The target is a chemoreceptor zinc-binding domain-containing protein from Roseicella aquatilis. Its site is a helical surface where hydrophobic side chains lie among lysines, and the binder is a nanobody.

Target sequence: MTGFPRVPSRIVNCGAVRMSEFLNSAISAHLSWKGQLRRAMESPTSLNVAEAESDCLCSLGKWLQGTKGKERDSSEFKSLVASHATFHKAAGRVARLIQAGKQQEATAALEGGEFATASKETVKAIMALKTKLAAA

Starting nanobody: QVQLVEYGGGSVQAGGYLRLSCVASGSDFFLLDAGWYRQAPGKERELVASIDFLDKTKYADSVKGRFTISRDNAKNTVYLQMNSLKPEDTAVYYCAAEIYLGGTKTYWGQGTQVTVSS

Backbone model:
Amino acid sequence: MTGFPRVPSRIVNCGAVRMSEFLNSAISAHLSWKGQLRRAMESPTSLNVAEAESDCLCSLGKWLQGTKGKERDSSEFKSLVASHATFHKAAGRVARLIQAGKQQEATAALEGGEFATASKETVKAIMALKTKLAAA
Amino acid sequence: QVQLVEYGGGSVQAGGYLRLSCVASGSDFFLLDAGWYRQAPGKERELVASIDFLDKTKYADSVKGRFTISRDNAKNTVYLQMNSLKPEDTAVYYCAAEIYLGGTKTYWGQGTQVTVSS
């Protein structure tokens, strides 16, 4: 076999399939933040505050910053940029409380509605963008 | 389209255990919040346990310490582990889930019978 697997017979959407896999990975990565922050409460030295609070250091954030062209004009893309930034602000708030040793406040922020809402809105925005790109 | 299907119901003696599964199937959806409800004959449907999309759980007082709700997002499955079963747990158990598919909507399973005999 001289090459890697051939493109599936439904080649018209090949780029959309790979983007769909990237966006699914972005969902999983962002869902993992609650667990990462909870573990950091037990071992604060494991915490990457810069990554938690910054909407441009994770893979999704880098992709959003690097995306050019007309995709940036869609309401789905703009909504994802906004919800993702809000999520990292909420994650950053929890991370800073952990770093400051404020365990009760960090727990309240992590288990509070603001963090859960930001997470849910980011996942919904990723799903909306995924659907839009699959239809293109 | 999304479907919820419950598995794991059946008959057990008091003190026994059962594990219920609720499997969501379809394309391009995301399972958000979920819960288990039950309805005994002649009674209104009641919430047994809920799990939000980030694994925060709530339980009815009657099942705290005996039942555990959990989820596996990779399998789109919600579980209810039911330990120390009592005859009063006898009911039809329903899975309900808030699901995103181009919008957010609540879906219900058809229910599975749990019978606990003395």

The structures here are computed, so every effect on binding is a prediction, not a measurement. Numbering runs sequentially along each chain, without an antibody scheme.

At the start, the binder's Phe30 in CDR1 rests on target Ile27, Leu31, Val123 and Met127. In CDR2, Phe53 meets target Leu31, Ser119, Lys120 and Val123, while Leu54 covers target Lys34, Phe115, Ala116 and Ser119. Tyr100 in CDR3 lies against target Lys124 and Met127, and binder Asp33 and Glu98 form salt bridges with target Lys120. Each round mutates the parent, the best design so far.

What happens with L32F in CDR1 and F53I in CDR2? The nanobody is far less likely to bind, by the model. Binder Leu32 only brushes target Lys120 and Lys124, whereas Phe53 is central. The variant has no reliable placement, and either mutation could be responsible.

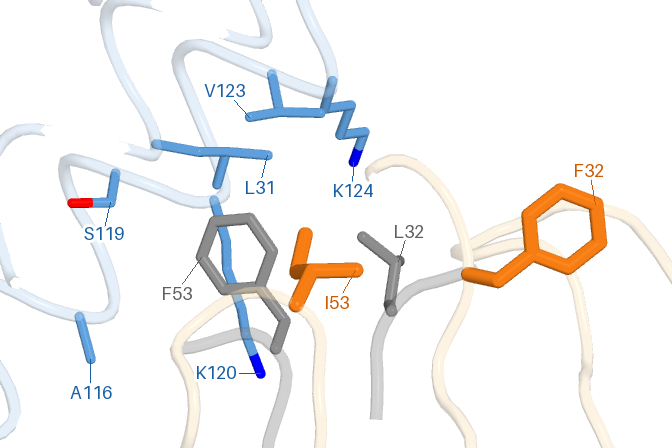
L32F and F53I near target Leu31, Lys120 and Lys124, with old side chains gray, new ones orange and target residues blue. Throughout, dashed lines are the polar contacts of just the one model drawn; the text follows the consensus of the predictions, so the two can differ.

Does D28Q, which removes a charge from CDR1, matter? The modelled interaction stays about the same, and the parent is kept. Glutamine, like aspartate, merely grazes target Met127, and a new contact between binder Leu32 and target Lys120 brings no clear benefit.

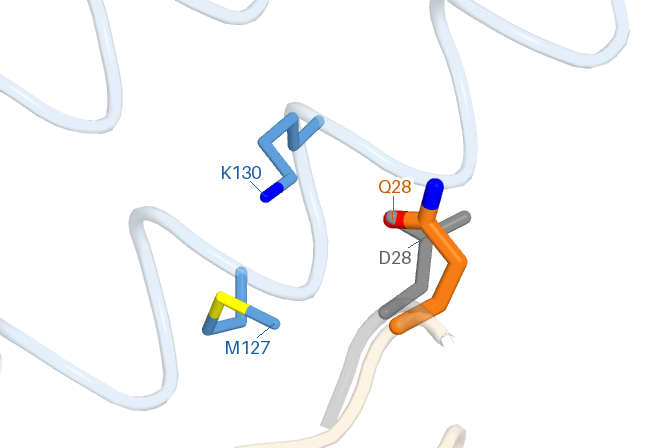
D28Q beside target Met127 and Lys130.

How does T104L in CDR3 fare? The modelled interaction gets much weaker. Binder Thr104 hardly reaches target Lys124, and the leucine variant cannot be placed with confidence. So slight a contact does not explain the loss.

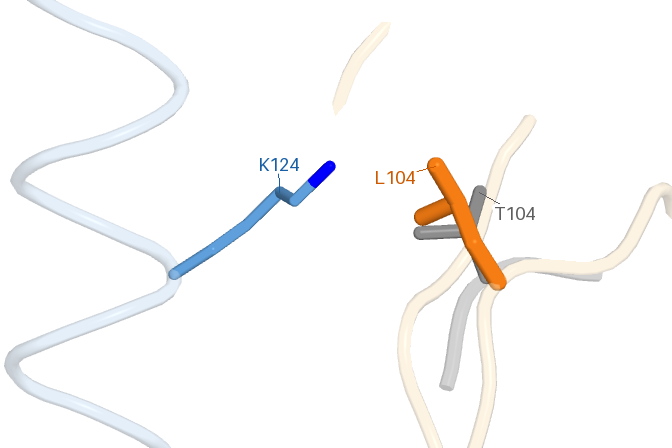
T104L near target Lys124, with the variant laid onto the parent's pose.

What about enlarging the CDR1 aromatics with F29W and F30Y? By the model, binding becomes much less likely. Binder Phe29 only skims target Met127, but Phe30 occupies a hydrophobic patch that may not welcome a hydroxyl. With paired mutations and no dependable pose, that remains a guess.

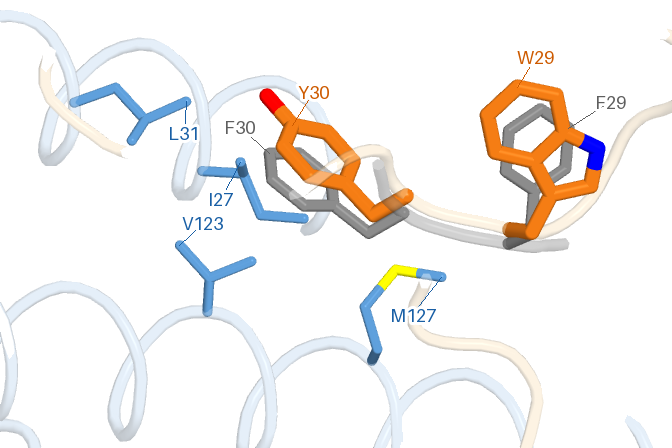
F29W and F30Y with target Ile27, Leu31, Val123 and Met127.

And F53W alone? It makes the modelled interaction far weaker, leaving no trustworthy pose. Tryptophan is probably too bulky for the space that phenylalanine fills among target Leu31, Ser119, Lys120 and Val123.

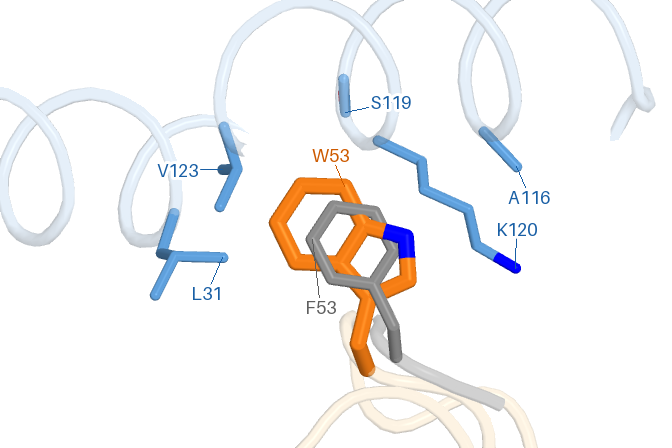
F53W among target Leu31, Ser119, Lys120 and Val123.

What comes of pairing L32E with L54A? This design is less likely to bind, by the model. Binder Glu32 gains salt bridges to target Lys120 and Lys124, and binder Asp55 gains one to target Lys34. However, Ala54 keeps only the backbone hydrogen bond to that lysine, binder Phe30 leaves target Ile27 and Leu31, and binder Glu98 loses its salt bridge. The new charge pairs apparently cannot repay these losses.

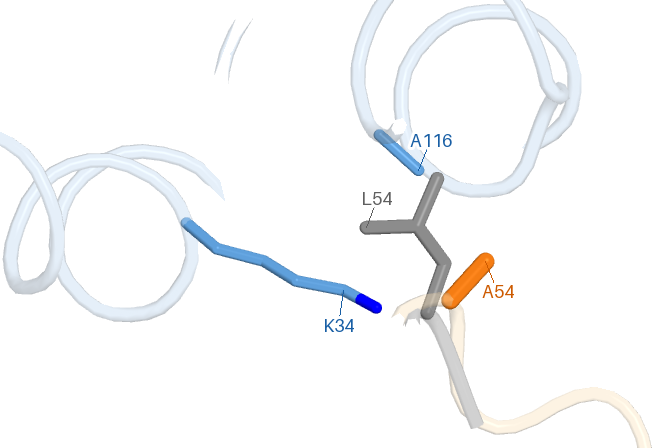
L54A near target Lys34 and Ala116, with the parent laid onto the new pose.

Where do F30W and L32F lead? The modelled interaction weakens sharply, and no convincing complex emerges. Both add bulk to CDR1, so crowding at Phe30's hydrophobic patch or beside the target lysines is plausible, though the effects cannot be separated.

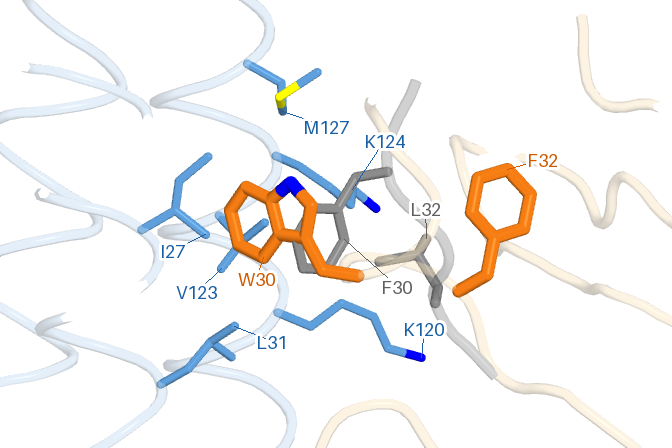
F30W and L32F laid onto the parent's pose, near target Ile27, Leu31, Lys120 and Met127.

How about D28Y with L54I? The model makes binding far less likely and finds no firm placement. Isoleucine branches nearer the backbone than leucine, which might spoil the fit against target Phe115 and Ala116, but the tyrosine replacing the binder's peripheral Asp28 could also contribute.

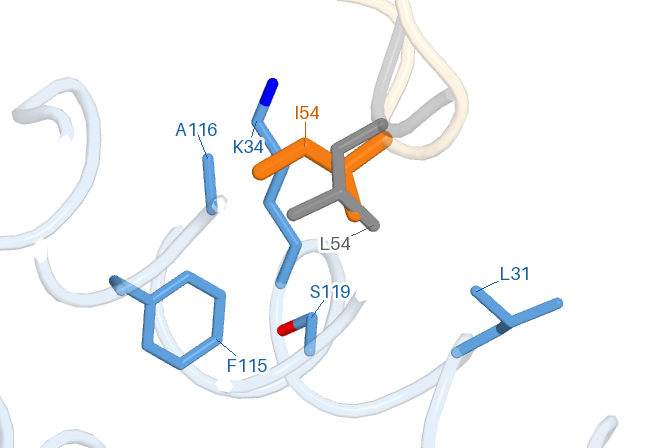
L54I beside target Lys34, Phe115, Ala116 and Ser119.

What does the added hydroxyl of F53Y do? The modelled interaction gets weaker. Binder Tyr53 keeps phenylalanine's neighbors and adds a hydrogen bond to target Ser119, so the contacts alone do not explain the result. Perhaps burying the hydroxyl costs more than the bond returns.

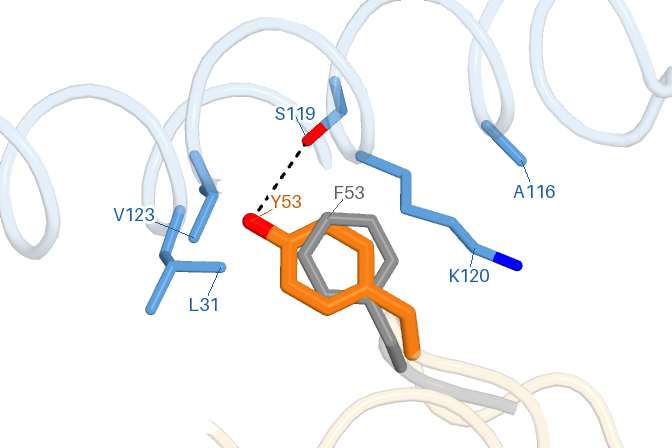
F53Y with target Leu31, Ser119, Lys120 and Val123.

What if F53W comes with Y100W? Binding is much less likely, by the model, and the pose is uncertain. F53W alone does comparable damage, so we learn little about tryptophan in place of binder Tyr100 against target Lys124 and Met127.

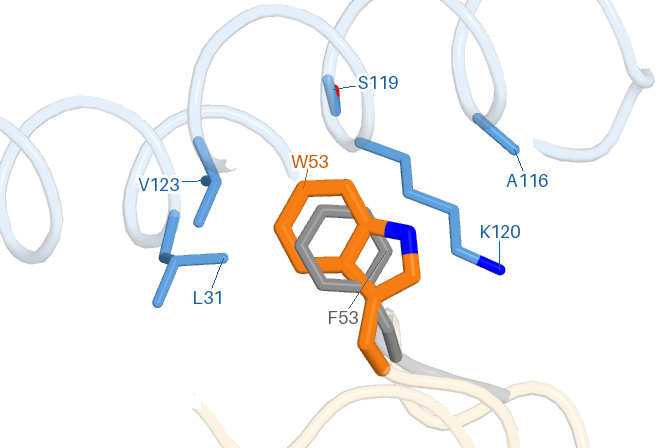
F53W near target Leu31, Ala116, Lys120 and Val123.

What follows from F53A and L54I together? The modelled interaction becomes far weaker, with no settled pose. Alanine probably leaves a gap against target Leu31 and Val123, although the reshaped neighbor at binder position 54 may share the blame.

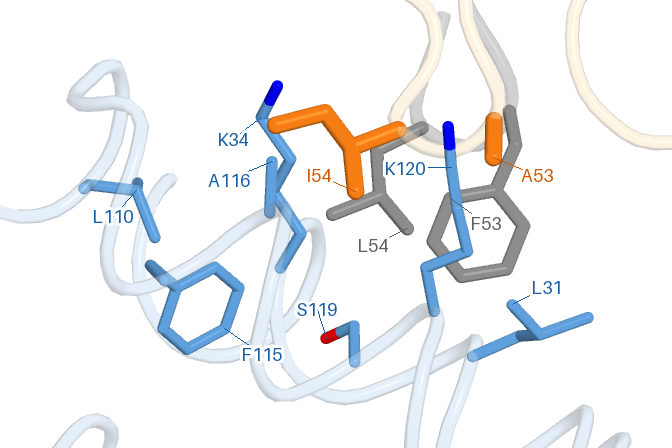
F53A and L54I laid onto the parent's pose, near target Leu31, Lys34, Phe115 and Lys120.

How does CDR1 take D28L and F29I? The design is more likely to bind, by the model, and becomes the parent. Binder Leu28 now rests on target Thr131, while Ile29 still only grazes target Met127 and binder Phe30 loses touch with target Leu31. The new nonpolar contact is a plausible cause, but neither mutation is tested alone.

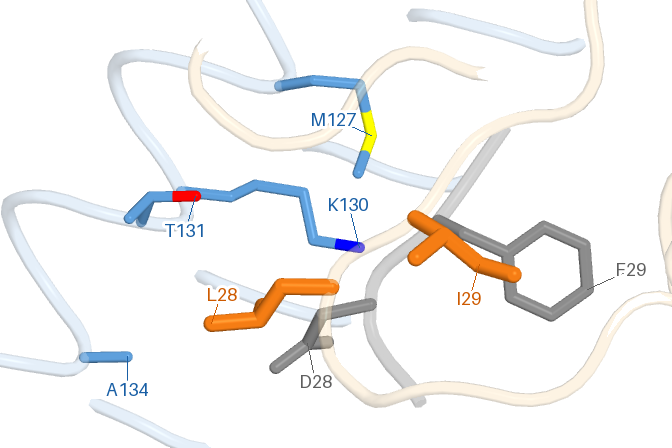
D28L and F29I beside target Met127, Lys130, Thr131 and Ala134.

From this parent, what do I29S and L32I do? They weaken the modelled interaction. Binder Ser29 stays marginal, Ile32 holds target Lys120 but gives up Lys124, and binder Leu28 leaves target Thr131. Either mutation may shift the loop that presents Leu28.

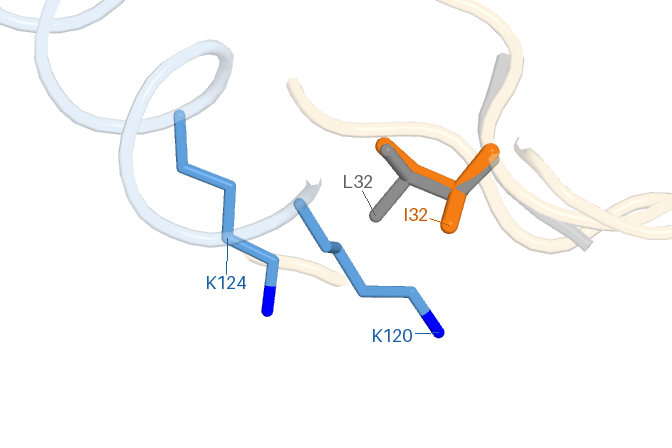
L32I with target Lys120 and Lys124.

What happens when F53M trades a ring for a flexible chain? The modelled interaction gets stronger, and Met53 is carried forward. It meets the same target residues, Leu31, Ser119, Lys120 and Val123, so the gain may reflect an easier fit for a slimmer hydrophobic side chain.

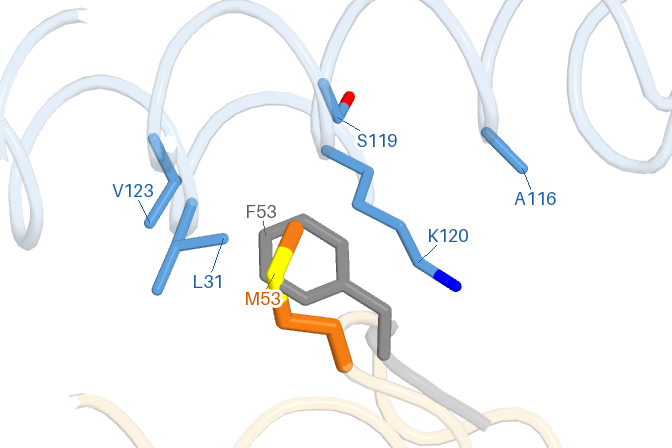
F53M among target Leu31, Ser119, Lys120 and Val123.

And the conservative pair L54I and Y100F? By the model, this variant is less likely to bind. Binder Ile54 gains a backbone hydrogen bond to target Lys34, but both it and Met53 lose target Leu31 and Ser119. Binder Phe100 keeps tyrosine's contacts and adds target Ala128, which suggests, without proving, that the trouble lies in CDR2.

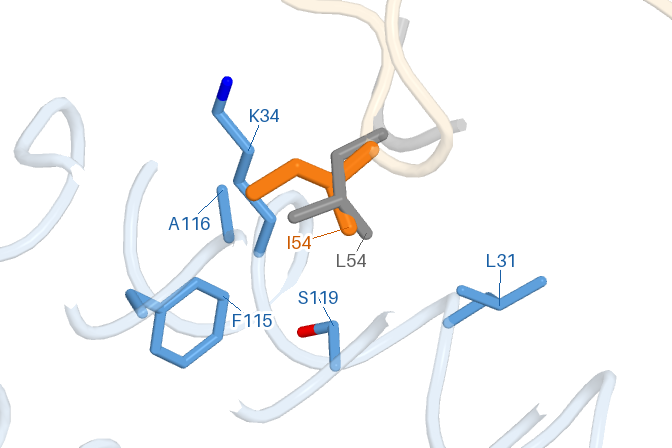
L54I near target Leu31, Lys34, Phe115 and Ser119.

What does a positive charge from L28R bring? A weaker modelled interaction. Binder Leu28 lies against target Thr131 and Ala134, whereas arginine only skims Met127 and Ala134. That lost packing seems to outweigh a contact gained between binder Leu32 and target Lys120.

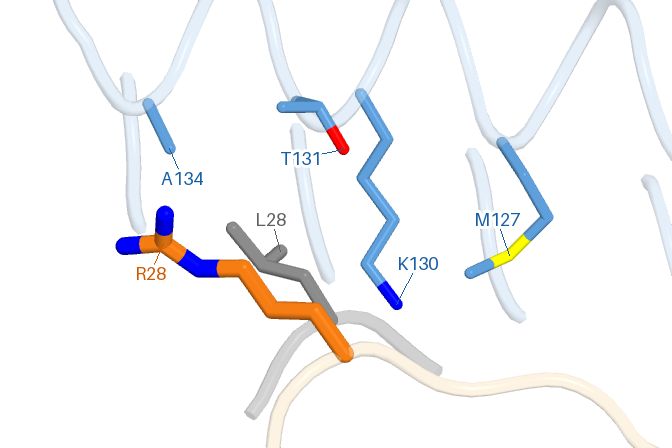
L28R beside target Met127, Lys130, Thr131 and Ala134.

How do M53L and, in CDR3, G102R work out? Binding becomes more likely, by the model, and both enter the parent. Binder Leu53 keeps target Leu31, Lys120 and Val123 but drops Ser119. Arg102 reaches target Thr131, where glycine has no lasting contact, and binder Leu32 settles against target Lys120. The credit could belong to either mutation or both.

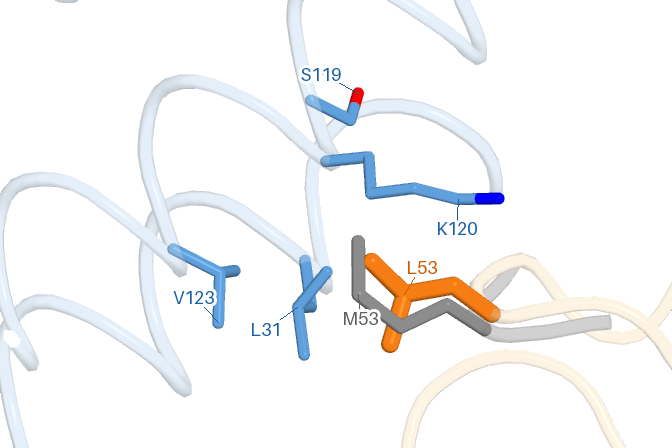
M53L with target Leu31, Ser119, Lys120 and Val123.

Does moving a branch with L28I change things? The modelled interaction is essentially unchanged, so the parent stays. Binder Ile28 keeps target Thr131 and loses Ala134, while binder Tyr100 picks up target Ala128, perhaps an even trade.

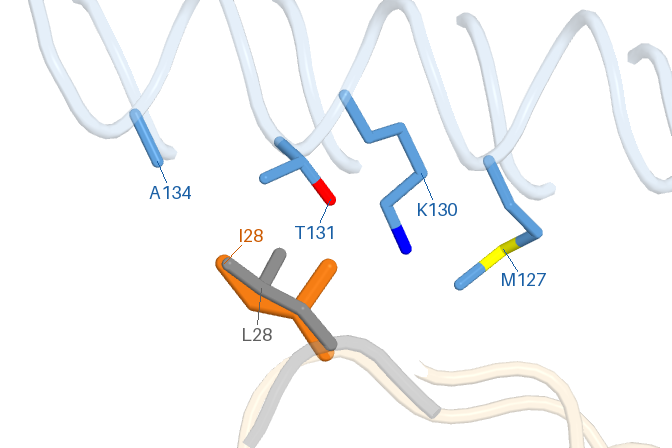
L28I near target Met127, Lys130, Thr131 and Ala134.

The best design therefore carries D28L, F29I, F53L and G102R, and by the model it is far more likely to bind than the starting nanobody.

Final sequence: QVQLVEYGGGSVQAGGYLRLSCVASGSLIFLLDAGWYRQAPGKERELVASIDLLDKTKYADSVKGRFTISRDNAKNTVYLQMNSLKPEDTAVYYCAAEIYLRGTKTYWGQGTQVTVSS

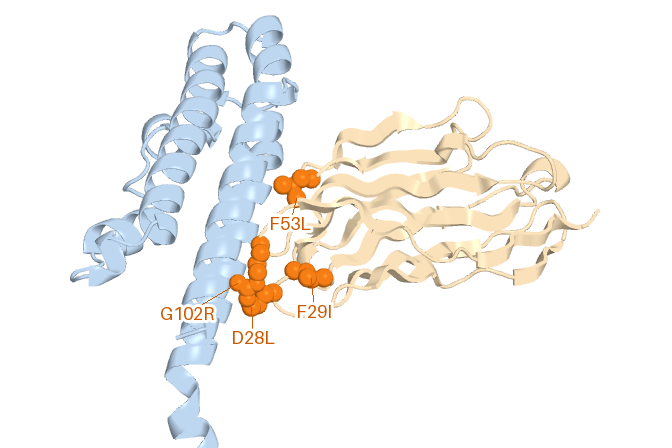
The final complex, with the target pale blue, the binder pale orange and side chains that differ from the start as orange spheres.

So what does this target want? The predictions favor a hydrophobic center, with binder Phe30 on target Ile27, Leu31, Val123 and Met127, methionine or leucine at binder position 53, and Leu54 against target Phe115 and Ala116. Around it, binder Asp33 and Glu98 pair with target Lys120, while binder Leu32 and Tyr100 lie along target Lys124. Toward target Thr131, the favored designs offer leucine or isoleucine at position 28 and arginine at 102, though the arginine is never tested alone.

The predictions disfavor tryptophan or tyrosine at binder position 53, arginine at 28 and leucine at 104. Less certainly, because the mutations come in pairs, they disfavor larger rings at 30 and replacements for Leu32 or Leu54. On this surface, well-fitted nonpolar side chains appear to count for more than extra hydrogen bonds or salt bridges.